# Editing a minibinder against a PABS domain-containing protein

The target is a PABS domain-containing protein from Verrucomicrobiota.

Target sequence: MSTTASYSEQHMAELACSTLPAKPRILIGGLGFGFTLRRVLELSPPDAIVDVAELLPEIVAWNREFLQSVNGDLLDDPRVRIHVRDVAELIDRCGQDRYHAILLDVDNSPDPLVQQGNARLYNRGGITRTTAALHPKGRVVFWSANRDKHFAESLGRVFKQVECVGAKAYPQAKKITHTLFVADRD

Starting binder sequence: MLELIRKYREALEKILDDFMEKMEDVYKSGGDTTSLRYLGPKLGRMFGRVLQMLLNEIEEEIRRRRRRRR

Predicted starting complex, target first:
Amino acid sequence: MSTTASYSEQHMAELACSTLPAKPRILIGGLGFGFTLRRVLELSPPDAIVDVAELLPEIVAWNREFLQSVNGDLLDDPRVRIHVRDVAELIDRCGQDRYHAILLDVDNSPDPLVQQGNARLYNRGGITRTTAALHPKGRVVFWSANRDKHFAESLGRVFKQVECVGAKAYPQAKKITHTLFVADRD
Amino acid sequence: MLELIRKYREALEKILDDFMEKMEDVYKSGGDTTSLRYLGPKLGRMFGRVLQMLLNEIEEEIRRRRRRRR
Repeated sequence: MSTTASYSEQHMAELACSTLPAKPRILIGGLGFGFTLRRVLELSPPDAIVDVAELLPEIVAWNREFLQSVNGDLLDDPRVRIHVRDVAELIDRCGQDRYHAILLDVDNSPDPLVQQGNARLYNRGGITRTTAALHPKGRVVFWSANRDKHFAESLGRVFKQVECVGAKAYPQAKKITHTLFVADRD
Repeated sequence: MLELIRKYREALEKILDDFMEKMEDVYKSGGDTTSLRYLGPKLGRMFGRVLQMLLNEIEEEIRRRRRRRR
């Protein structure tokens, strides 16, 4: 199945963080090996708040225990707040603390549990709740291994401005391996 | 470059070992496999992304060396 290199996480972060205001609030769905978080921190001002939602405590532990030699003290950055919970919960509960950027990595695993979680977050209701969690003019970026016209259409029903960016696994690659869906709230 | 490969190799080995130990523990205890069902596919994606990134770095370094020969 599709995989992505560190380059694609950097590309997603660069699109999401291209026009951050002062004191931005940023939400990252998924920690993984920290590649997205690292790039977001590089692009963010020192007064940013970066919420990272990671459902699996093992992944957080692995970052703290086994990945310091390659990522340094990434999770100790004072801008970072790690939440061991479903990103949908942070989206639903943000209230008035809306996000200027939301970054979501769509997991295309065929595993039924992953598909079930995807359905909740990326159906019409989930997209609508994501919009409510964004500041006006805020941006959400979705990473997907598939160019999914139905998903693009679903986004277009909620967001006035949606871009689909075909992206490569690395800069010198000759073929597009994933899609970045960029949606701006009015 | 070799040091970067070594660091990631060590990290990936430790992560894989930890995952496999969790699988063994669940089997021995007859416990719930739900968390492992989520974790397994994510681990696969994470390893794939790291390996692809390392290949990109190696290819770029090799290309740079060939251009910089006197």

All structures and effects described here come from computation, and none is measured by experiment.

## Round 1

What happens if the starting binder changes leucine 12 to tyrosine, arginine 37 to tryptophan and glutamate 60 to tyrosine?

Predicted affinity decreases, so the starting binder remains the working design. In helix 1, Tyr12 rests against target Phe33 as leucine does. In helix 2, Trp37 and Tyr60 only graze target Asp111 and Gln172, respectively. The aromatic rings add little contact, but which edit does the harm is unclear.

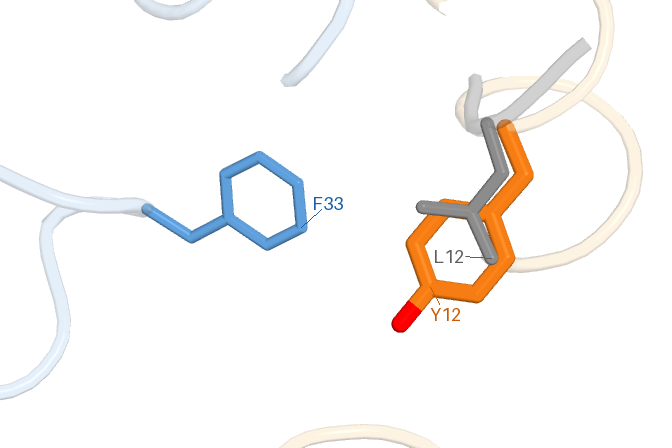
Leucine 12 to tyrosine beside target Phe33, with the old side chain gray, the new one orange and the target blue. Here and below, any dashes link polar atoms that lie close in one sampled model; a bond that most other predictions lack is treated as absent in the text.

## Round 2

How does the binder fare with lysine 14 to histidine, serine 35 to leucine and arginine 37 to proline?

The set is predicted to be deleterious and is dropped. His14 keeps lysine's contact with target Phe66, Leu35 reaches target Leu56, and position 37 stays marginal. These contacts do not explain the decline. Proline may disturb helix 2, since it cannot donate a backbone hydrogen bond, but its effect is not isolated.

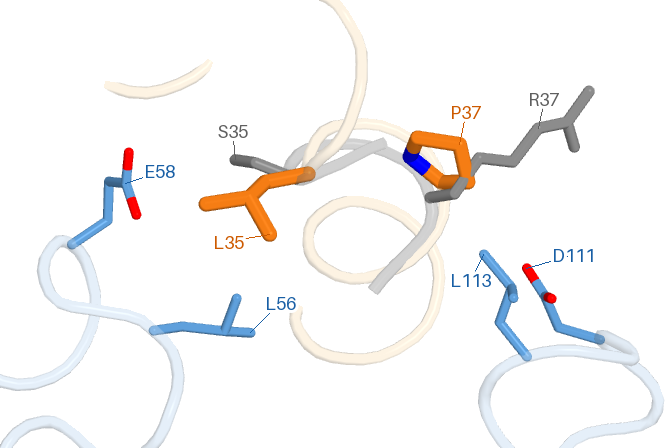
Serine 35 to leucine and arginine 37 to proline, with target Leu56, Glu58, Asp111 and Leu113.

## Round 3

Within helix 2, what follows from leucine 39 to alanine, arginine 49 to glutamine and glutamate 59 to aspartate?

Predicted affinity falls, and the edits are discarded. Leu39 nestles among target Leu56, Glu58, Ile59 and Trp62, whereas alanine scarcely reaches Leu56. Gln49 trades salt bridges with target Glu9 and Asp105 for a hydrogen bond to Glu9, and Asp59 is peripheral. The lost leucine packing is a plausible cause, though the edits are not separated.

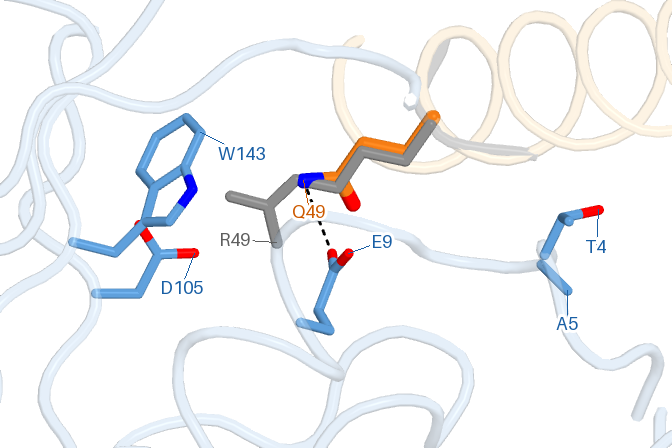
Arginine 49 to glutamine, with target Glu9, Asp105 and Trp143.

## Round 4

What does leucine 43 to threonine do on its own?

It is predicted to be neutral, and leucine stays. The smaller, more polar threonine still meets target Trp62 from helix 2. Nearby, binder Lys42 loses target Ile59 and binder Phe47 loses target Phe33, while new contacts form farther along the helix and may compensate.

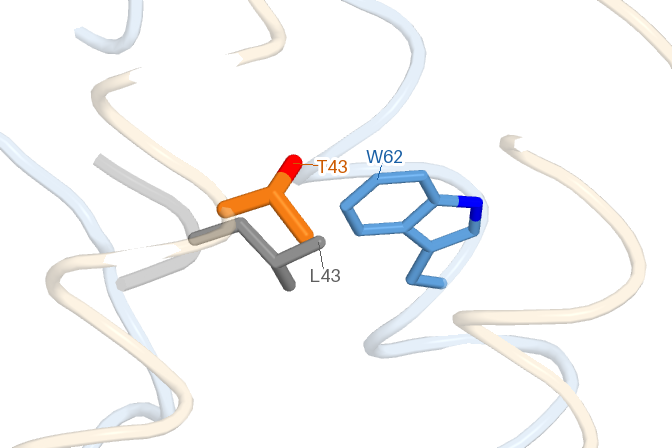
Leucine 43 to threonine beside target Trp62.

## Round 5

How does the binder respond to arginine 49 to lysine?

Predicted affinity is essentially unchanged, so the edit is not adopted. Lysine reproduces arginine's salt bridges with target Glu9 and Asp105. Either long, positively charged side chain appears to suit this acidic patch.

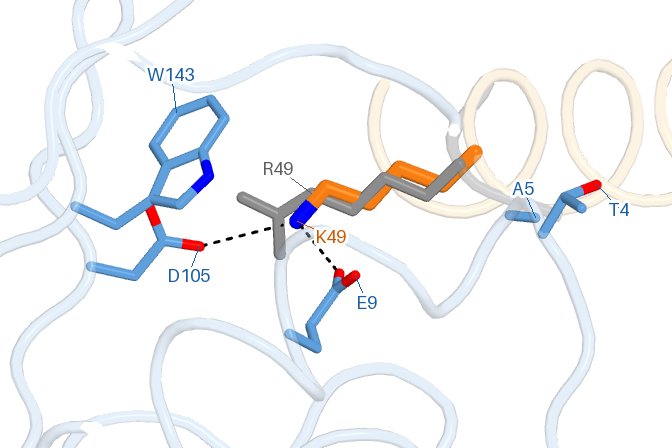
Arginine 49 to lysine, with target Glu9, Asp105 and Trp143.

## Round 6

In helix 1, what is the effect of tyrosine 8 to tryptophan?

Predicted affinity increases, and Trp8 enters the working design. Tyrosine leans on target Val70, while tryptophan keeps that contact and extends to target Phe35 and Leu67. Its larger ring system probably covers this hydrophobic patch more fully. Helix 2 also picks up contacts with target Thr4, Trp143 and Gln172.

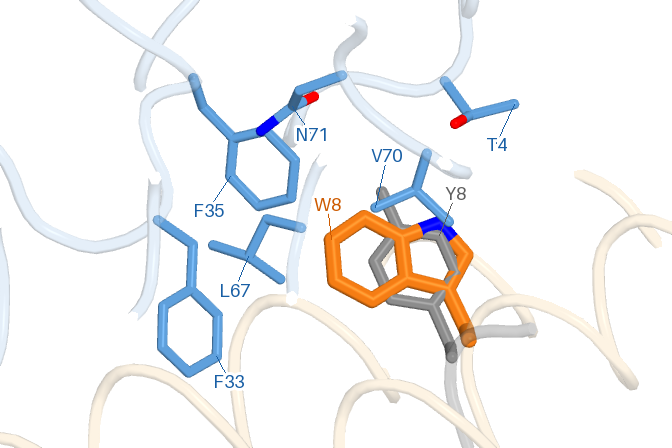
Tyrosine 8 to tryptophan, with target Phe33, Phe35, Leu67 and Val70.

## Round 7

What comes of phenylalanine 19 to leucine, lysine 42 to leucine and methionine 53 to leucine?

This combination is expected to reduce affinity and is set aside. Leu19 lacks phenylalanine's contact with target Trp62. Leu42 retains target Ile59 but gives up Leu56 and the salt bridge to target Glu54 present in the working design. Position 53 shifts from target Thr4 to Ala5 and Phe35. The missing charge pair or the lost packing could each contribute.

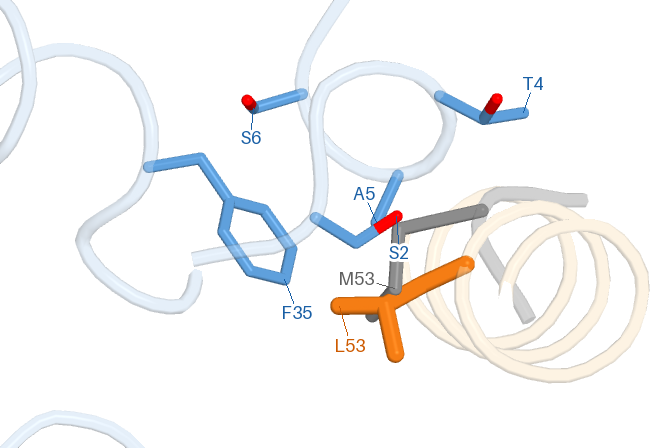
Methionine 53 to leucine, with target Thr4, Ala5, Ser6 and Phe35.

## Round 8

Where does methionine 46 to glutamate leave the design?

Predicted affinity holds steady, and methionine is retained. Both side chains lie against target Gly32 and Phe33. Glutamate loses target Ile59 and sits near the like charge of target Glu9, but it gains a hydrogen bond to the Phe33 backbone. That bond may offset the costs.

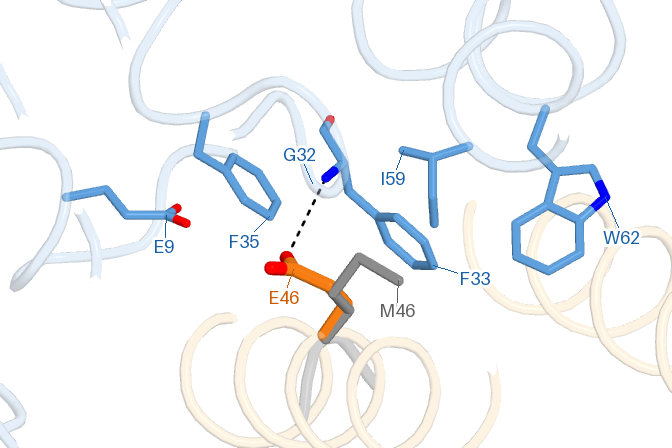
Methionine 46 to glutamate, with target Glu9, Gly32, Phe33 and Ile59.

## Round 9

Toward the end of helix 2, what does arginine 63 to aspartate do?

The charge reversal is predicted to be neutral and is not carried forward. Arginine touches target Gln172, while the shorter aspartate finds no lasting partner. This contact at the edge of the interface seems to contribute little.

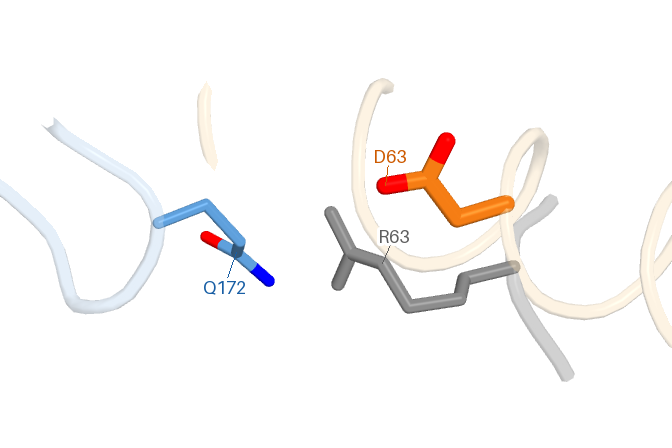
Arginine 63 to aspartate, with target Gln172.

## Round 10

What results from alanine 11 to leucine in helix 1?

Predicted affinity decreases, so alanine stays. Leucine presses against target Phe66 and Leu67, which alanine only skims. Although some contacts appear elsewhere, binder Ile15 loses target Leu67 and binder Val50 loses target Phe35. The added bulk may shift an already snug interface, so more contact at one position need not help the whole.

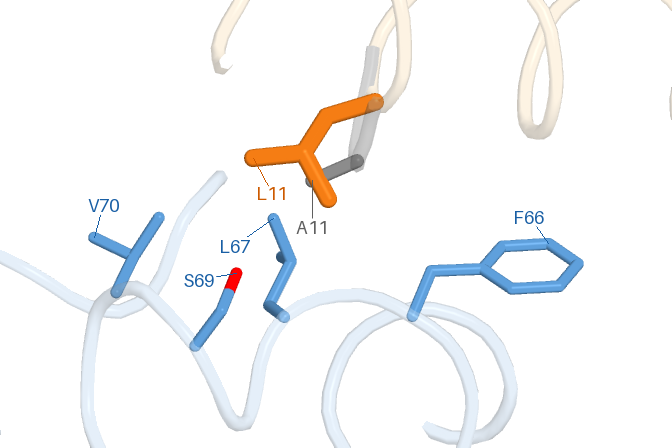
Alanine 11 to leucine, with target Phe66, Leu67, Ser69 and Val70.

## Round 11

How do serine 35 to histidine, tyrosine 38 to valine and arginine 49 to lysine work together?

They are expected to enhance affinity, and all three join Trp8 in the working design. Where serine hardly reaches the target, His35 lies against target Glu58 and hydrogen-bonds to it. Val38 keeps target Leu56 and Val114 but loses tyrosine's packing and backbone hydrogen bond with Leu113. Lys49 preserves the salt bridges to target Glu9 and Asp105.

Since the lysine edit alone is neutral in round 5, the gain more likely comes from position 35, position 38 or the combination.

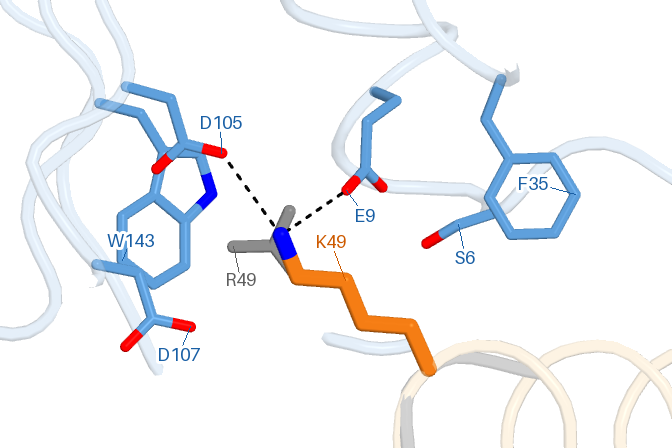
Arginine 49 to lysine, with target Glu9, Phe35, Asp105 and Asp107.

## Round 12

What about phenylalanine 19 to alanine, methionine 46 to leucine and glutamate 59 to aspartate?

Predicted affinity stays about level, and the working design stands. Ala19 still contacts target Trp62, unlike the leucine in round 7. Leu46 keeps target Gly32 and Phe33 without reaching Ile59, and binder Asp59 loses only glancing contacts. In this combination, neither the ring at 19 nor methionine at 46 appears essential.

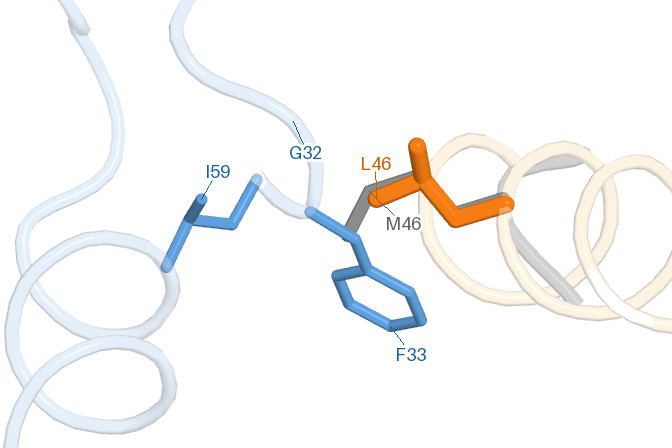
Methionine 46 to leucine, with target Gly32, Phe33 and Ile59.

## Round 13

What is the consequence of lysine 49 to isoleucine?

The edit is predicted to be neutral, and lysine remains. Isoleucine gives up the salt bridges to target Glu9 and Asp105, yet still touches Glu9 and adds target Phe35. Meanwhile, binder Lys42 switches its salt bridge from target Glu54 to Asp107. A charge at 49 appears dispensable, perhaps because hydrophobic packing can stand in for it.

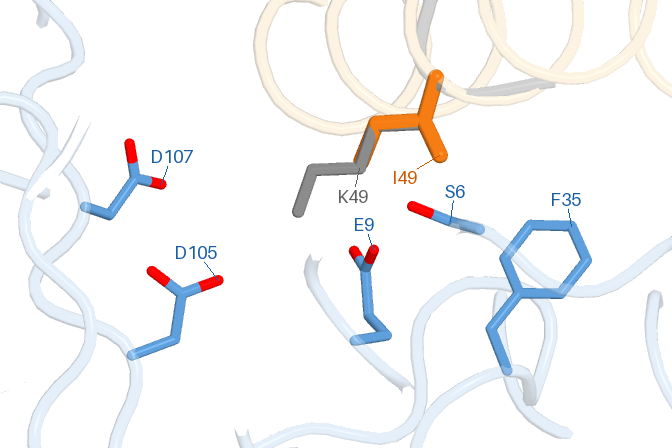
Lysine 49 to isoleucine, with target Glu9, Phe35, Asp105 and Asp107.

## Round 14

How does the design take aspartate 25 to alanine, proline 41 to alanine and lysine 42 to arginine?

Predicted affinity shows no clear change, and none is kept. Position 25 makes no sustained target contact, and position 41 only brushes target Ser109 with either residue. Arg42 maintains the salt bridge to target Glu54 and the contact with Ile59 while adding Leu56, so it seems to do much the same job as lysine.

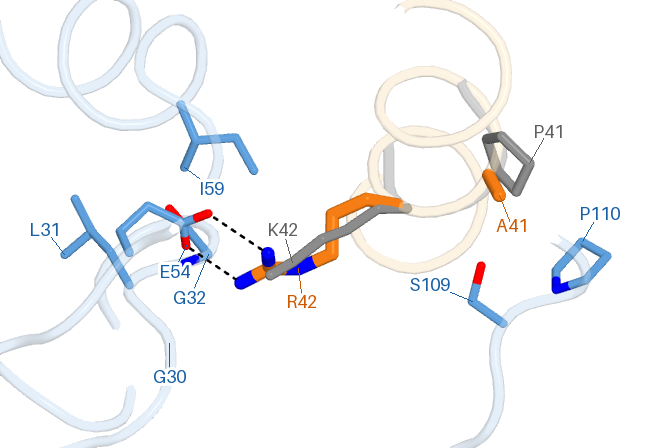
Lysine 42 to arginine and proline 41 to alanine, with target Glu54, Ile59 and Ser109.

## Round 15

What follows from tryptophan 8 to glutamine, arginine 37 to lysine and glutamate 59 to aspartate?

Predicted affinity falls, and the set is rejected. In the working design, Trp8 spans target Phe33, Phe35, Leu67 and Val70, of which the smaller, polar glutamine retains only Val70. The other edits remove only faint contacts. Uncovering the hydrophobic patch is the likeliest cause, in line with round 6, although this round does not isolate it.

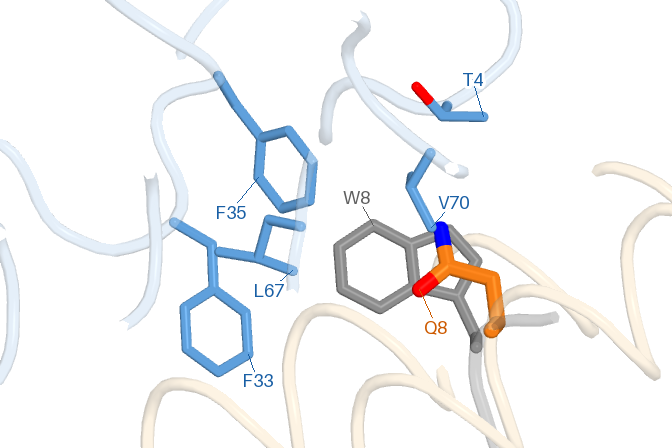
Tryptophan 8 to glutamine, with target Phe33, Phe35, Leu67 and Val70.

## Round 16

In helix 2, what do arginine 37 to leucine, phenylalanine 47 to tyrosine and glutamate 57 to glutamine do?

Together they are predicted to be neutral and are left out. Leu37 remains at the fringe, and Tyr47 preserves the aromatic contact with target Phe33. Gln57 loses glutamate's hydrogen bond to target Thr3, which suggests that this bond to a terminal loop matters little.

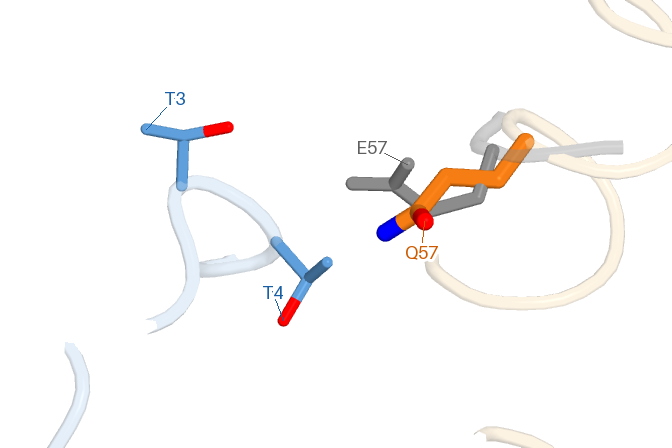
Glutamate 57 to glutamine, with target Thr3 and Thr4.

## Round 17

What happens with lysine 7 to tryptophan in helix 1?

Predicted affinity is about the same, so lysine stays. Tryptophan keeps the contact with target Ser69 and adds target Met1. That residue lies at the tip of the chain and may be too mobile to give the ring a useful surface.

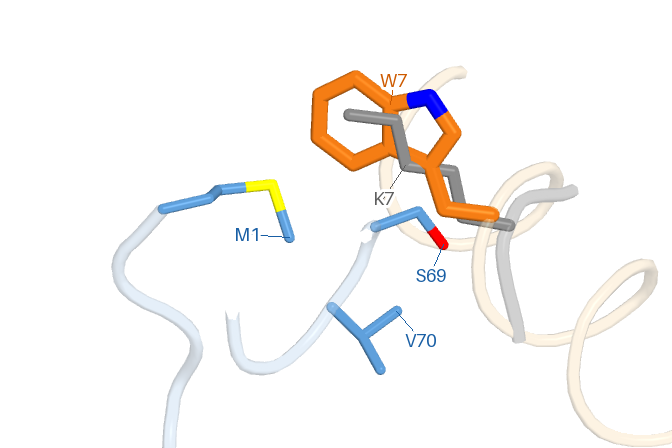
Lysine 7 to tryptophan, with target Met1, Ser69 and Val70.

## The final design and what the target wants

The best design is the one from round 11, with predicted affinity far above that of the start and a confidently modelled interface. It carries tyrosine 8 to tryptophan, serine 35 to histidine, tyrosine 38 to valine and arginine 49 to lysine.

Final binder sequence: MLELIRKWREALEKILDDFMEKMEDVYKSGGDTTHLRVLGPKLGRMFGKVLQMLLNEIEEEIRRRRRRRR

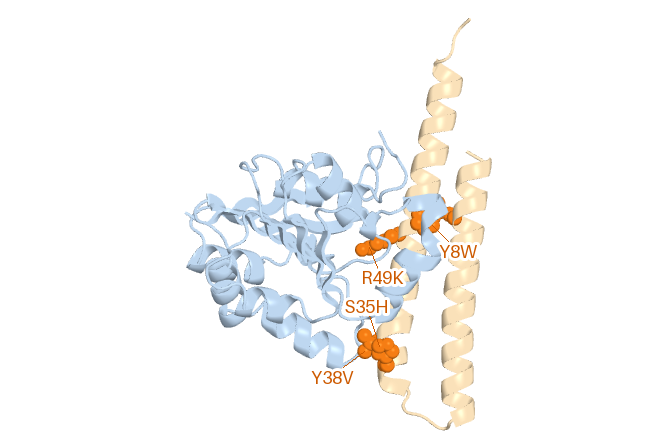
The whole final complex, with the target pale blue, the binder pale orange and side chains that differ from the start as orange spheres.

The predictions favor a binder whose two helices cover the hydrophobic surface formed by target Phe33, Phe35, Leu56, Ile59, Trp62, Phe66, Leu67 and Val70. The clearest preference is for a large aromatic at binder position 8, where tryptophan is predicted to be beneficial by itself. Nearby, position 11 does better as alanine than as leucine. Binder Leu39 appears worth keeping, though it is only changed alongside other residues. Binder Ile15 and Val50 also line this surface but are untested.

Around that core, the predictions favor binder His35, which hydrogen-bonds to target Glu58, together with the compact Val38. Lysine or arginine suits position 42, near the target's acidic residues. Position 49 accepts arginine, lysine or isoleucine, and positions 7, 43, 46, 47 and 63 tolerate the alternatives tried without gaining from them.

The edit most directly disfavored is leucine at position 11. Evidence from combined edits also argues against glutamine at 8, alanine at 39, leucine at 42 and proline at 37. Extra aromatic rings at the fringe of the interface bring no predicted gain in affinity, so bulk is best placed where the target offers hydrophobic surface and room to receive it.